User: I want to learn what makes a binder better against dihydrofolate reductase from an unclassified tailed phage (Caudoviricetes), starting from a 70-residue minibinder.
Target sequence: MRLVVAVSRNDVIGTELNGRHIIPWSLPSDMTRFARLTNGHTMICGRRTYESLPSSFDLGNRDIIVMTRQGRMKSSDPRIRYANSRTDVMEMIQGEEDRTAVIGGSEVYAQFVDDCDEVCITFVQVEVEYGTAYFPSKFLKSNGWTPMLTHIERHVDDEYDTVFQHYKRSS
Starting binder sequence: MEKLREEIKKKMKNFRGKSLEVEFDPDGNVIAVNPPDDFDEDDIDLLLDFLPEDQLEKLLEYAKKKAEEQ

Predicted complex (target, then binder):
């Protein structure tokens, strides 16, 4: 499984504004990279992450599994599925793990990180003082995880510079 | 580590390319390093801060080889 995440220098992935969970940056280059990394994949996300998508959002050639307490709800779109546990997800993606991407939020990352052999992480070059959601990235410095690609991005439309790393672990 | 990083920075100033990135194959060999002219020493330091020591050693080895090809 592949994990796709963007973090601040202090491991923040989200904050709260007027009671809403928001992404505290605007990074068009990271959105383009996200699209590339999830192309042809089944995405796994929490309900809040799913609800943050625009109502006009087109999945394209992607599927999505939304984790909810309601679990096995049905959708008229066959690309949209629901699960209530890690076990449900693992049954649903059996034989497709290499085409599956975990896209957040923090609870979903925590449930699936040990099932991932790739971490595609963007380090946004800002510190966010009042973060409310986190991805603790320090484990990537441990034995077993190797950054196969390290890329500095200085894009004119990005709010902050970024460092992208594609980590892999040898089983 | 300080000496290793300083030598890498000296060698990388001779590289030319479109993006500041380093890629490794599964065997740990450097595939690509092409910093553009508009990247400065602080940007190279940022890149090197994200590389483990064994990759820094491989990067220096690659940079020395490229210097010899000139």
């Amino acid at each position: 499984m592949r994990l796709v995440v963007a973090v601040s220098r202090n491991d923040v992935i989200g904050t709260e504004l007027n009671g809403r969970h928001i992404i505290p940056w605007s990074l068009p280059s990271d959105m383009t990279r996200f699209a590339r990394l999830t192309n042809g994949h089944t995405m796994i996300c929490g309900r809040r992450t799913y609800e943050s998508l625009p109502s006009s959002f087109d999945l394209g050639n992607r599927d999505i599994i939304v984790m909810t307490r309601q679990g096995r709800m049905k959708s008229s779109d066959p690309r949209i599925r629901y699960a209530n546990s890690r076990t449900d997800v693992m049954e649903m993606i059996q034989g497709e793990e290499d085409r599956t991407a975990v896209i957040g939020g923090s609870e979903v990352y925590a449930q699936f990180v040990d099932d991932c052999d790739e971490v595609c992480i963007t380090f946004v070059q800002v510190e966010v003082e009042y973060g409310t959601a986190y991805f603790p990235s320090k484990f990537l410095k441990s034995n077993g995880w190797t950054p196969m690609l390290t890329h500095i991005e200085r894009h004119v439309d990005d709010e902050y510079d970024t460092v992208f790393q594609h980590y892999k672990r040898s089983s | 580590m300080e000496k290793l990083r300083e030598e890498i920075k000296k060698k990388m100033k001779n590289f030319r390319g479109k993006s500041l990135e380093v890629e490794f194959d599964p065997d740990g060999n450097v595939i690509a390093v092409n910093p553009p002219d508009d990247f400065d020493e602080d940007d190279i330091d940022l890149l090197l801060d994200f590389l483990p020591e064994d990759q820094l050693e491989k990067l220096l080895e690659y940079a020395k080889k490229k210097a010899e090809e000139q």
How does the starting design sit on the target?

Reply: Everything here about structure and binding comes from computation, not from an experiment. In the model, the binder's first strand pairs with a target strand: L20, V22 and F24 make backbone hydrogen bonds with the target's I152, T150 and M148. Between them, E21 reaches the target's L149 and H151, and E23 rests on L149. The binder's second helix covers the neighboring surface. Its L46, L47 and F50 meet a largely greasy area including the target's F123, T150, I152 and V163, while D43 forms a salt bridge with the target's R154. Next to that helix, L51 touches T150, and P52 and Q55 sit against P147.

User: What is the net effect on predicted binding when this design is altered to give the L20K/F24L/L47R variant?

Reply: L20 pairs with the target's I152 and packs against it, F24 pairs with M148 through its backbone, and L47 packs on T150 and I152. The prediction is a large net loss, so the starting design remains the working design. The model finds no reliable placement for the new residues, so their contacts can't be read. One plausible reason is that K20 and R47 put positive charge where leucines had met a greasy surface.

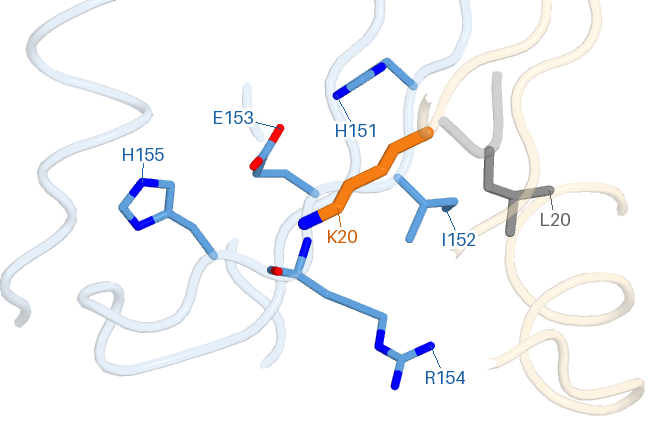
L20K, with the old side chain in gray, the new one in orange and the target's H151, I152, E153, R154 and H155 in blue. These views use one predicted model apiece and draw its polar contacts as dashes; the text follows the consensus of the predictions, so the two can differ.

User: Is the E21S/P26E/L56I variant worth synthesizing if my goal is tighter predicted binding?

Reply: E21 packs on the target's L149 and H151 and hydrogen-bonds to H151. P26 only grazes M148, and L56 has no lasting contact. Yes, likely worth it: binding is predicted to improve, and all three mutations enter the working design. S21 still packs on H151 but loses the hydrogen bond and L149, while positions 26 and 56 behave as before. The contacts therefore don't explain the gain, and nothing shows which mutation brings it.

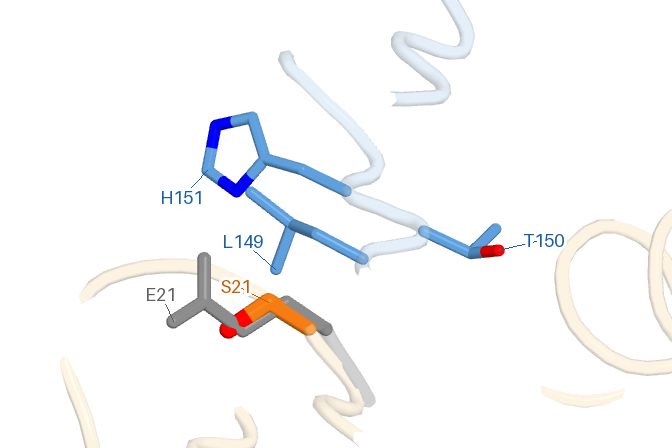
E21S beside the target's L149, T150 and H151.

User: Which direction does the predicted affinity move with S19T/D40T/A67V?

Reply: S19 lies at the edge of the interface, lightly touching the target's H151 and I152. D40 and A67 have no steady contact. Affinity is expected to stay put, so the working design is unchanged. T19 now packs on H151, but that small addition doesn't register as a predicted gain, and the other two positions still touch nothing.

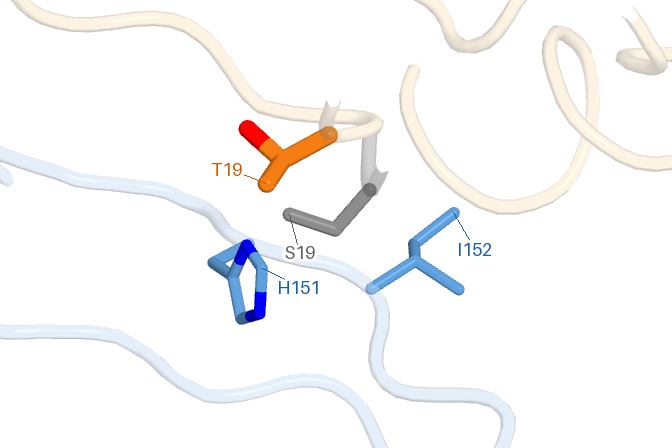
S19T beside the target's H151 and I152.

User: What is the net effect on predicted binding of the E53D/E68A variant?

Reply: Both glutamates are on the binder's third helix, without steady contact with the target. No net effect is predicted, and the working design stands. D53 and A68 don't touch the target either, which probably explains why little changes.

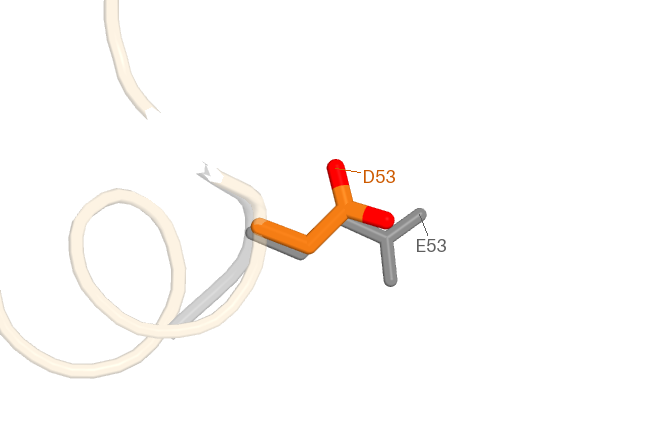
E53D, at a position with no target residue close enough to be drawn.

User: Would you make the L20I/E23G/F24M variant if you wanted the model to predict tighter binding?

Reply: These are three neighbors on the pairing strand: L20 packs on and pairs with the target's I152, E23 packs on L149, and F24 pairs with M148. No, it is predicted to bind worse, and the working design is kept. I20 retains both of L20's contacts, M24 keeps the pairing and adds packing on M148, and S21 gains a hydrogen bond to H151. The visible loss is at G23, which has no side chain to rest on L149. That may be the reason, though the mutations weren't separated.

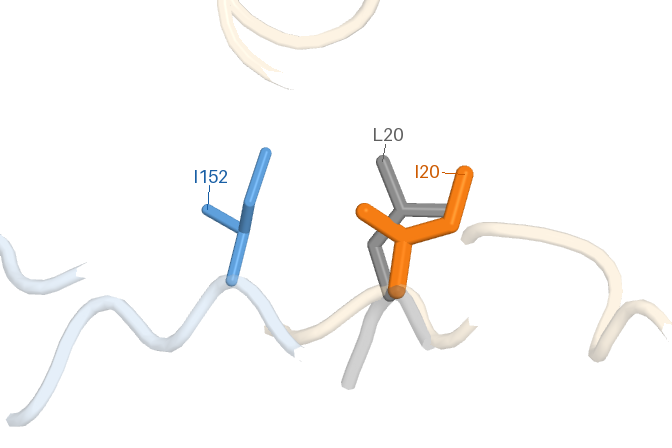
L20I beside the target's I152.

User: Where does the predicted affinity go with L20K/E26H/L47P?

Reply: L20 and L47 both pack on the target's I152, with L47 also on T150, while E26 only brushes M148. Affinity is predicted to move sharply downward, and the working design stays. The whole pose shifts. K20 now pairs with R154, V22 with I152 and H26 with M148, as if the strand had slipped two residues along its partner. P47 touches Q125, I152 and D161. The strand still pairs, but in a different register, and the contacts don't reveal which mutation causes the slip.

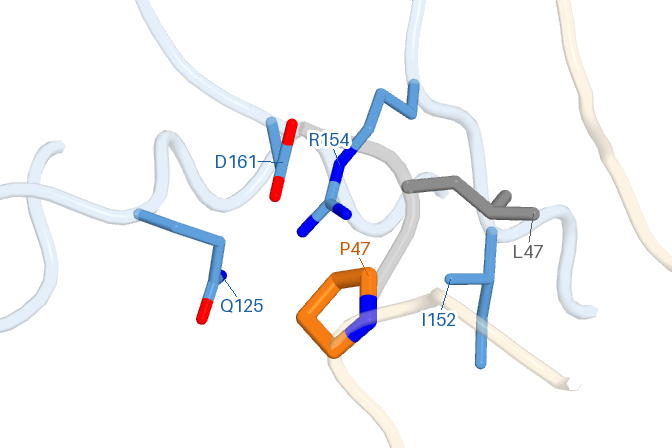
L47P, with the target's Q125, I152, R154 and D161 and the old binder laid onto the new pose.

User: What happens to predicted binding, on balance, in the V22A/E23N/F50D variant?

Reply: V22 pairs with the target's T150 through its backbone, and E23 packs on L149. F50 packs on F123, V163 and Q165, and its backbone hydrogen-bonds to Q165. A large net loss is predicted, so the working design is unchanged. A22 keeps its pairing, but N23 only grazes M148 and L149. D50 gains a salt bridge with R9 and keeps the backbone bond, yet of the packing only V163 remains. An inference is that one new charge pair doesn't make up for a lost aromatic ring.

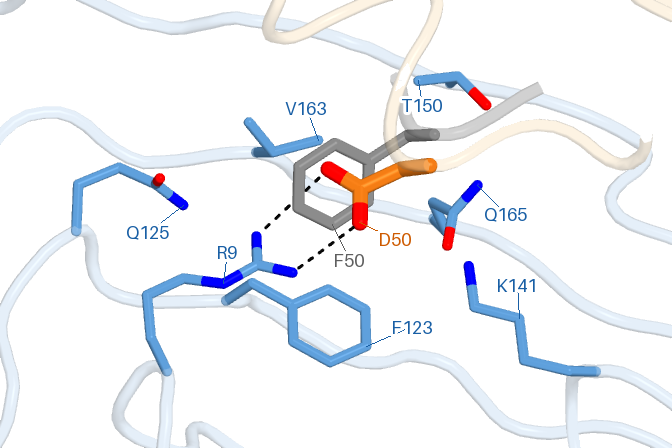
F50D with the target's R9, F123, Q125, K141, T150, V163 and Q165.

User: Is E23F/P52N worth synthesizing if I'm after a predicted gain in affinity?

Reply: E23 packs on the target's L149, and P52 packs on P147. Probably not: much weaker binding is predicted, and the working design remains. With no trustworthy placement for F23 or N52, the contacts can't say why. A larger, greasier side chain at 23 is at least not an evident improvement here.

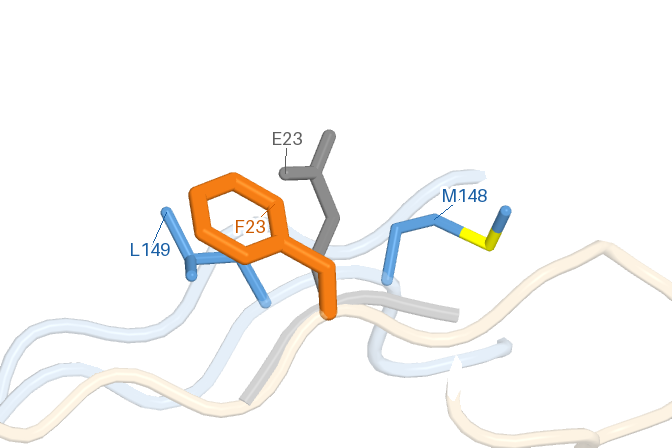
E23F beside the target's M148 and L149.

User: Which way does the predicted affinity move with K18D/P35Y?

Reply: Both residues are in binder loops, and neither has steady contact with the target. Upward, by prediction, and both mutations join the working design. D18 and Y35 don't make steady contact either, so the interface offers no explanation for the gain, and the two mutations can't be told apart.

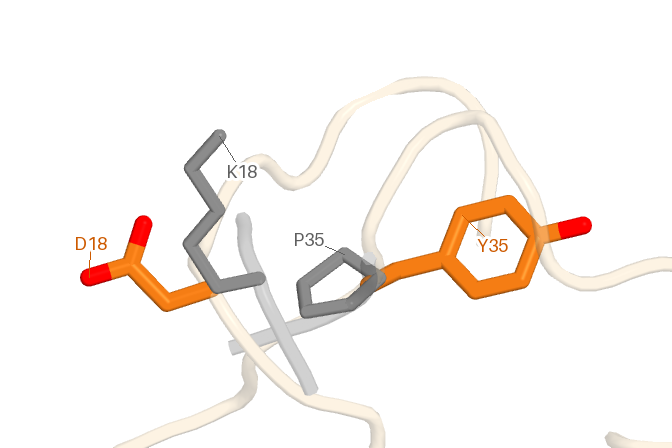
K18D and P35Y, with no target residue close enough to be drawn.

User: What is the net effect on predicted binding of altering the working design to E23S/F24L/L47P?

Reply: E23 packs on the target's L149, F24 pairs with M148, and L47 packs on T150 and I152. The predicted effect is a large net loss, and the working design is retained. The model can't place the new residues with confidence. Proline fits poorly inside a helix, so P47 may contribute, but the strand mutations could matter as well.

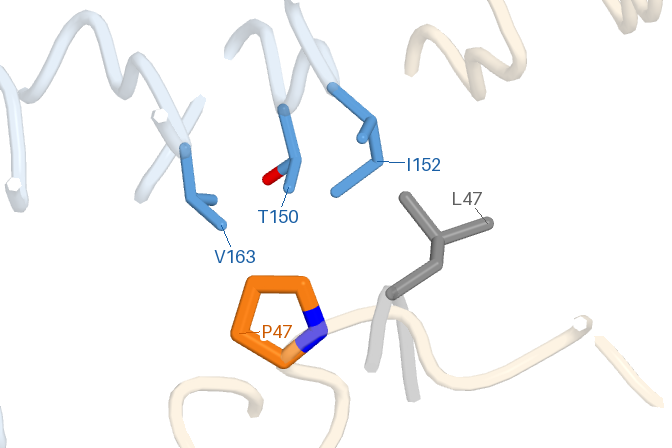
L47P near the target's T150, I152 and V163, laid onto the earlier design's pose.

User: Should L20R/D43T/Q55M be made if the goal is a stronger predicted binder?

Reply: L20 pairs with and packs on the target's I152, and D43 holds a salt bridge with R154. Q55 packs on P147, and its side chain hydrogen-bonds to that residue's backbone. No, it is predicted to bind far worse, and the working design stays. R20 keeps only the pairing. T43 hydrogen-bonds to R154 and packs on I152, while D40 picks up a salt bridge with R154. M55 packs on T146 and P147 without the hydrogen bond. F39 comes away from I152 and R154, and L51 from T150. This loss of packing is a likely contributor.

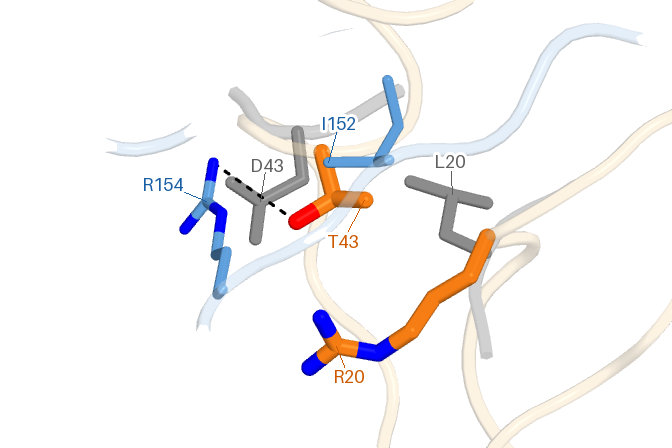
L20R and D43T beside the target's I152 and R154.

User: Does R16K/I44V/F50Y move the predicted affinity, and if so, which way?

Reply: R16 and I44 have no steady target contact. F50 packs on the target's F123, V163 and Q165, with a backbone hydrogen bond to Q165. The predicted direction is upward, and all three mutations are carried into the working design. Y50 keeps every one of those contacts and adds a hydrogen bond to Q125. As K16 and V44 still touch nothing, the tyrosine's added hydroxyl is the likeliest source of the gain, though it wasn't tested alone.

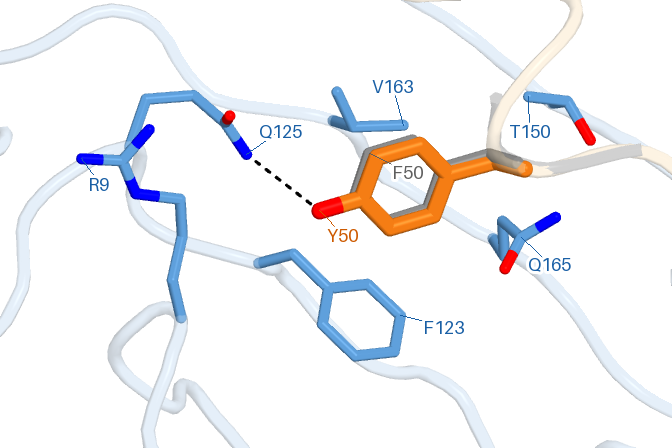
F50Y with the target's R9, F123, Q125, T150, V163 and Q165.

User: And the net effect on predicted binding of L46S/Y50W/L51S?

Reply: L46 packs on the target's I152 and V163, and L51 on T150. Y50 packs on F123, V163 and Q165 and hydrogen-bonds to Q125. The model predicts a large net loss, leaving the working design as it was. No dependable pose emerges, so the new contacts are unknown. Two small, polar serines replacing leucines on a greasy surface are a reasonable suspect, but W50 can't be cleared.

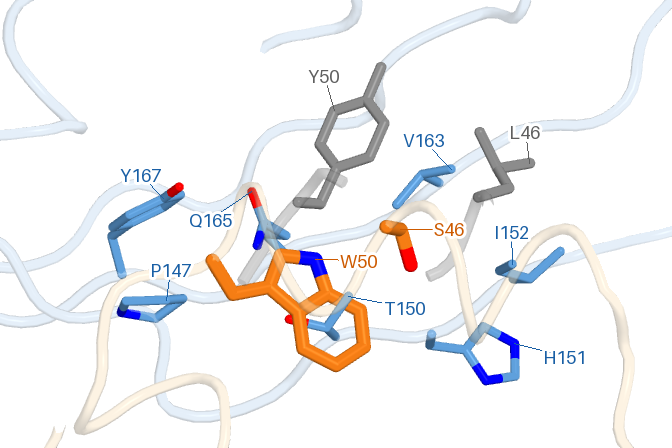
Y50W and L46S near the target's P147, T150, H151, I152, V163, Q165 and Y167, laid onto the earlier design's pose.

User: Is the S19N/S21T/F24L variant a good candidate for improving the predicted affinity?

Reply: S19 grazes the target's H151, S21 packs on H151, and F24 pairs with M148. No, much weaker binding is predicted, and the working design is kept. N19 lightly touches I152 and E153, and T21 has only faint contact with L149, T150 and H151. L24 keeps the pairing and even packs on M148, while L47 loses I152. These modest changes don't fully explain so large a drop.

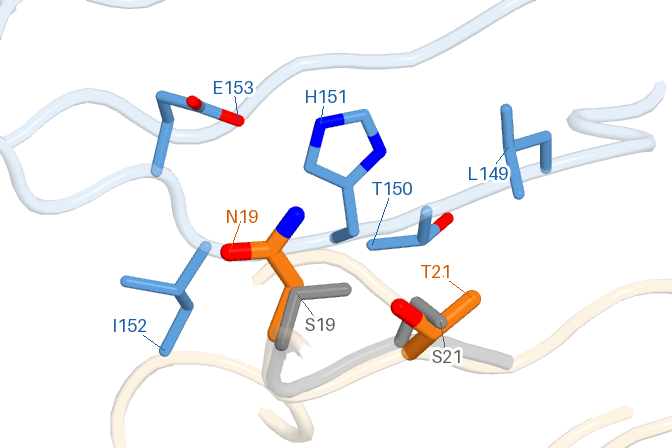
S21T and S19N with the target's L149, T150, H151, I152 and E153.

User: Which direction does the predicted affinity take with S21H/Y50S/P52D?

Reply: S21 packs on the target's H151 and P52 on P147, while Y50 has its packing on F123, V163 and Q165 plus the hydrogen bond to Q125. Steeply downward, according to the prediction, so the working design doesn't change. H21 adds L149 to its contacts, and L46 gains Q125. But S50 keeps only the backbone bond to Q165, and D52 no longer touches the target. Losing the aromatic ring at 50 probably hurts, though the loss at 52 may too.

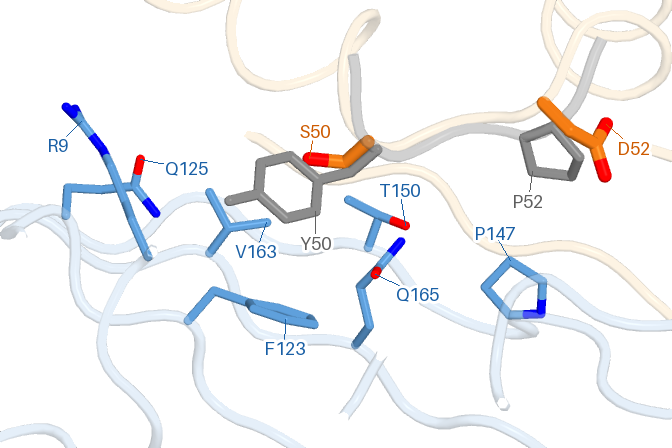
Y50S and P52D with the target's R9, F123, Q125, P147, T150, V163 and Q165.

User: What would V22A/L46H/L47Y do to predicted binding overall?

Reply: V22 pairs with the target's T150, L46 packs on I152 and V163, and L47 packs on T150 and I152. A large net loss is predicted, and the working design holds. A22 still pairs. Y47 keeps its packing, and its side chain hydrogen-bonds to the backbone of T150. H46 gains a hydrogen bond to Q125 but gives up both greasy contacts, a trade that may be unfavorable here.

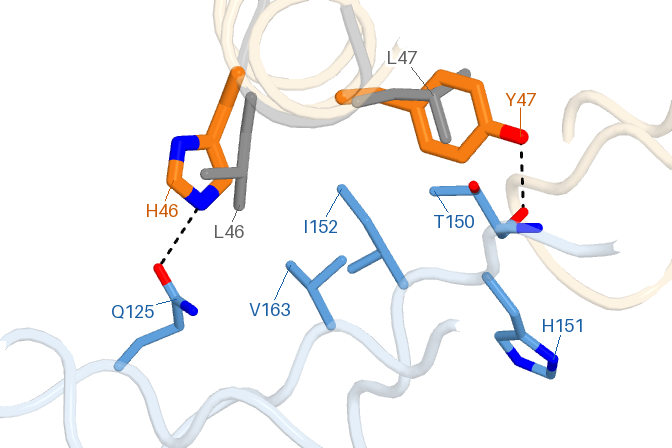
L46H and L47Y with the target's Q125, T150, H151, I152 and V163.

User: Is L20A/Y50L worth making if I want the predicted affinity to rise?

Reply: L20 pairs with and packs on the target's I152. Y50 packs on F123, V163 and Q165 and hydrogen-bonds to Q125. No, it is predicted to bind far worse, and the working design stays. A20 still pairs with and touches I152, though with a smaller side chain. L50 keeps V163, Q165 and the backbone bond but loses F123 and Q125. The likely reason is that leucine has neither tyrosine's ring nor its hydroxyl.

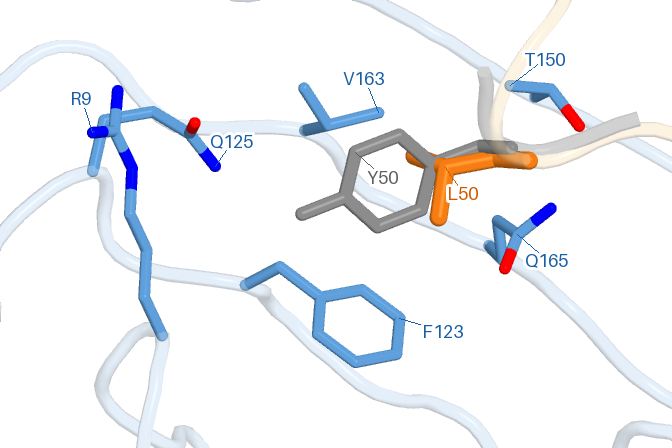
Y50L with the target's R9, F123, Q125, T150, V163 and Q165.

User: Where does that leave the design?

Reply: The best design overall is the working design with R16K, K18D, E21S, P26E, P35Y, I44V, F50Y and L56I, predicted to bind far better than the start.
Final binder sequence: MEKLREEIKKKMKNFKGDSLSVEFDEDGNVIAVNYPDDFDEDDVDLLLDYLPEDQIEKLLEYAKKKAEEQ

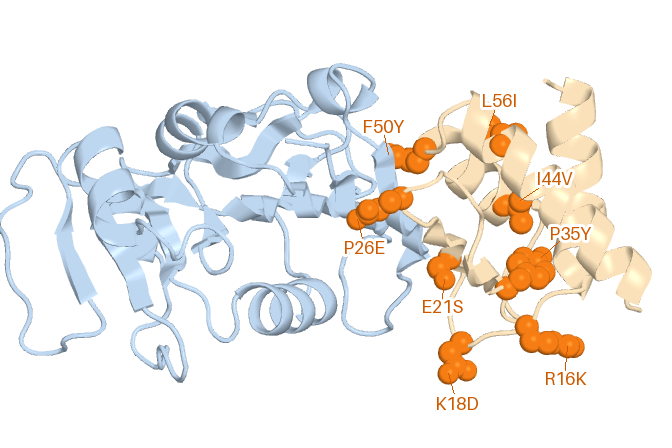
The whole final complex, with the target in pale blue, the binder in pale orange and the side chains that differ from the start as orange spheres.

User: What does this target want from a binder, then?

Reply: The predictions favor keeping the pairing strand intact. L20, V22 and F24 pair with the target's I152, T150 and M148, and every variant that changes one of them is predicted to be worse. Pairing alone isn't enough, since several of those variants keep it. At 20, leucine is favored over lysine, arginine, isoleucine and alanine. At 23, glutamate resting on L149 is favored over glycine, asparagine, serine and phenylalanine. At 21, serine arrives with a predicted gain, while threonine and histidine appear only in losing variants.

On the second helix, positions 46 and 47 want leucine against I152, T150 and V163. Charge, proline and small or polar replacements there are best avoided. Position 50 wants an aromatic ring with a hydroxyl: tyrosine covers F123, V163 and Q165 and also reaches Q125, whereas aspartate, serine, leucine and tryptophan all fall in losing variants. An acid at 43 suits the positive R154, and P52 and Q55 are worth keeping against P147, though these three are less tested.

Most of these mutations were tried in groups, so the lessons for single positions remain tentative. Residues away from the interface tolerate change better, and some such changes come with predicted gains that the contacts don't explain.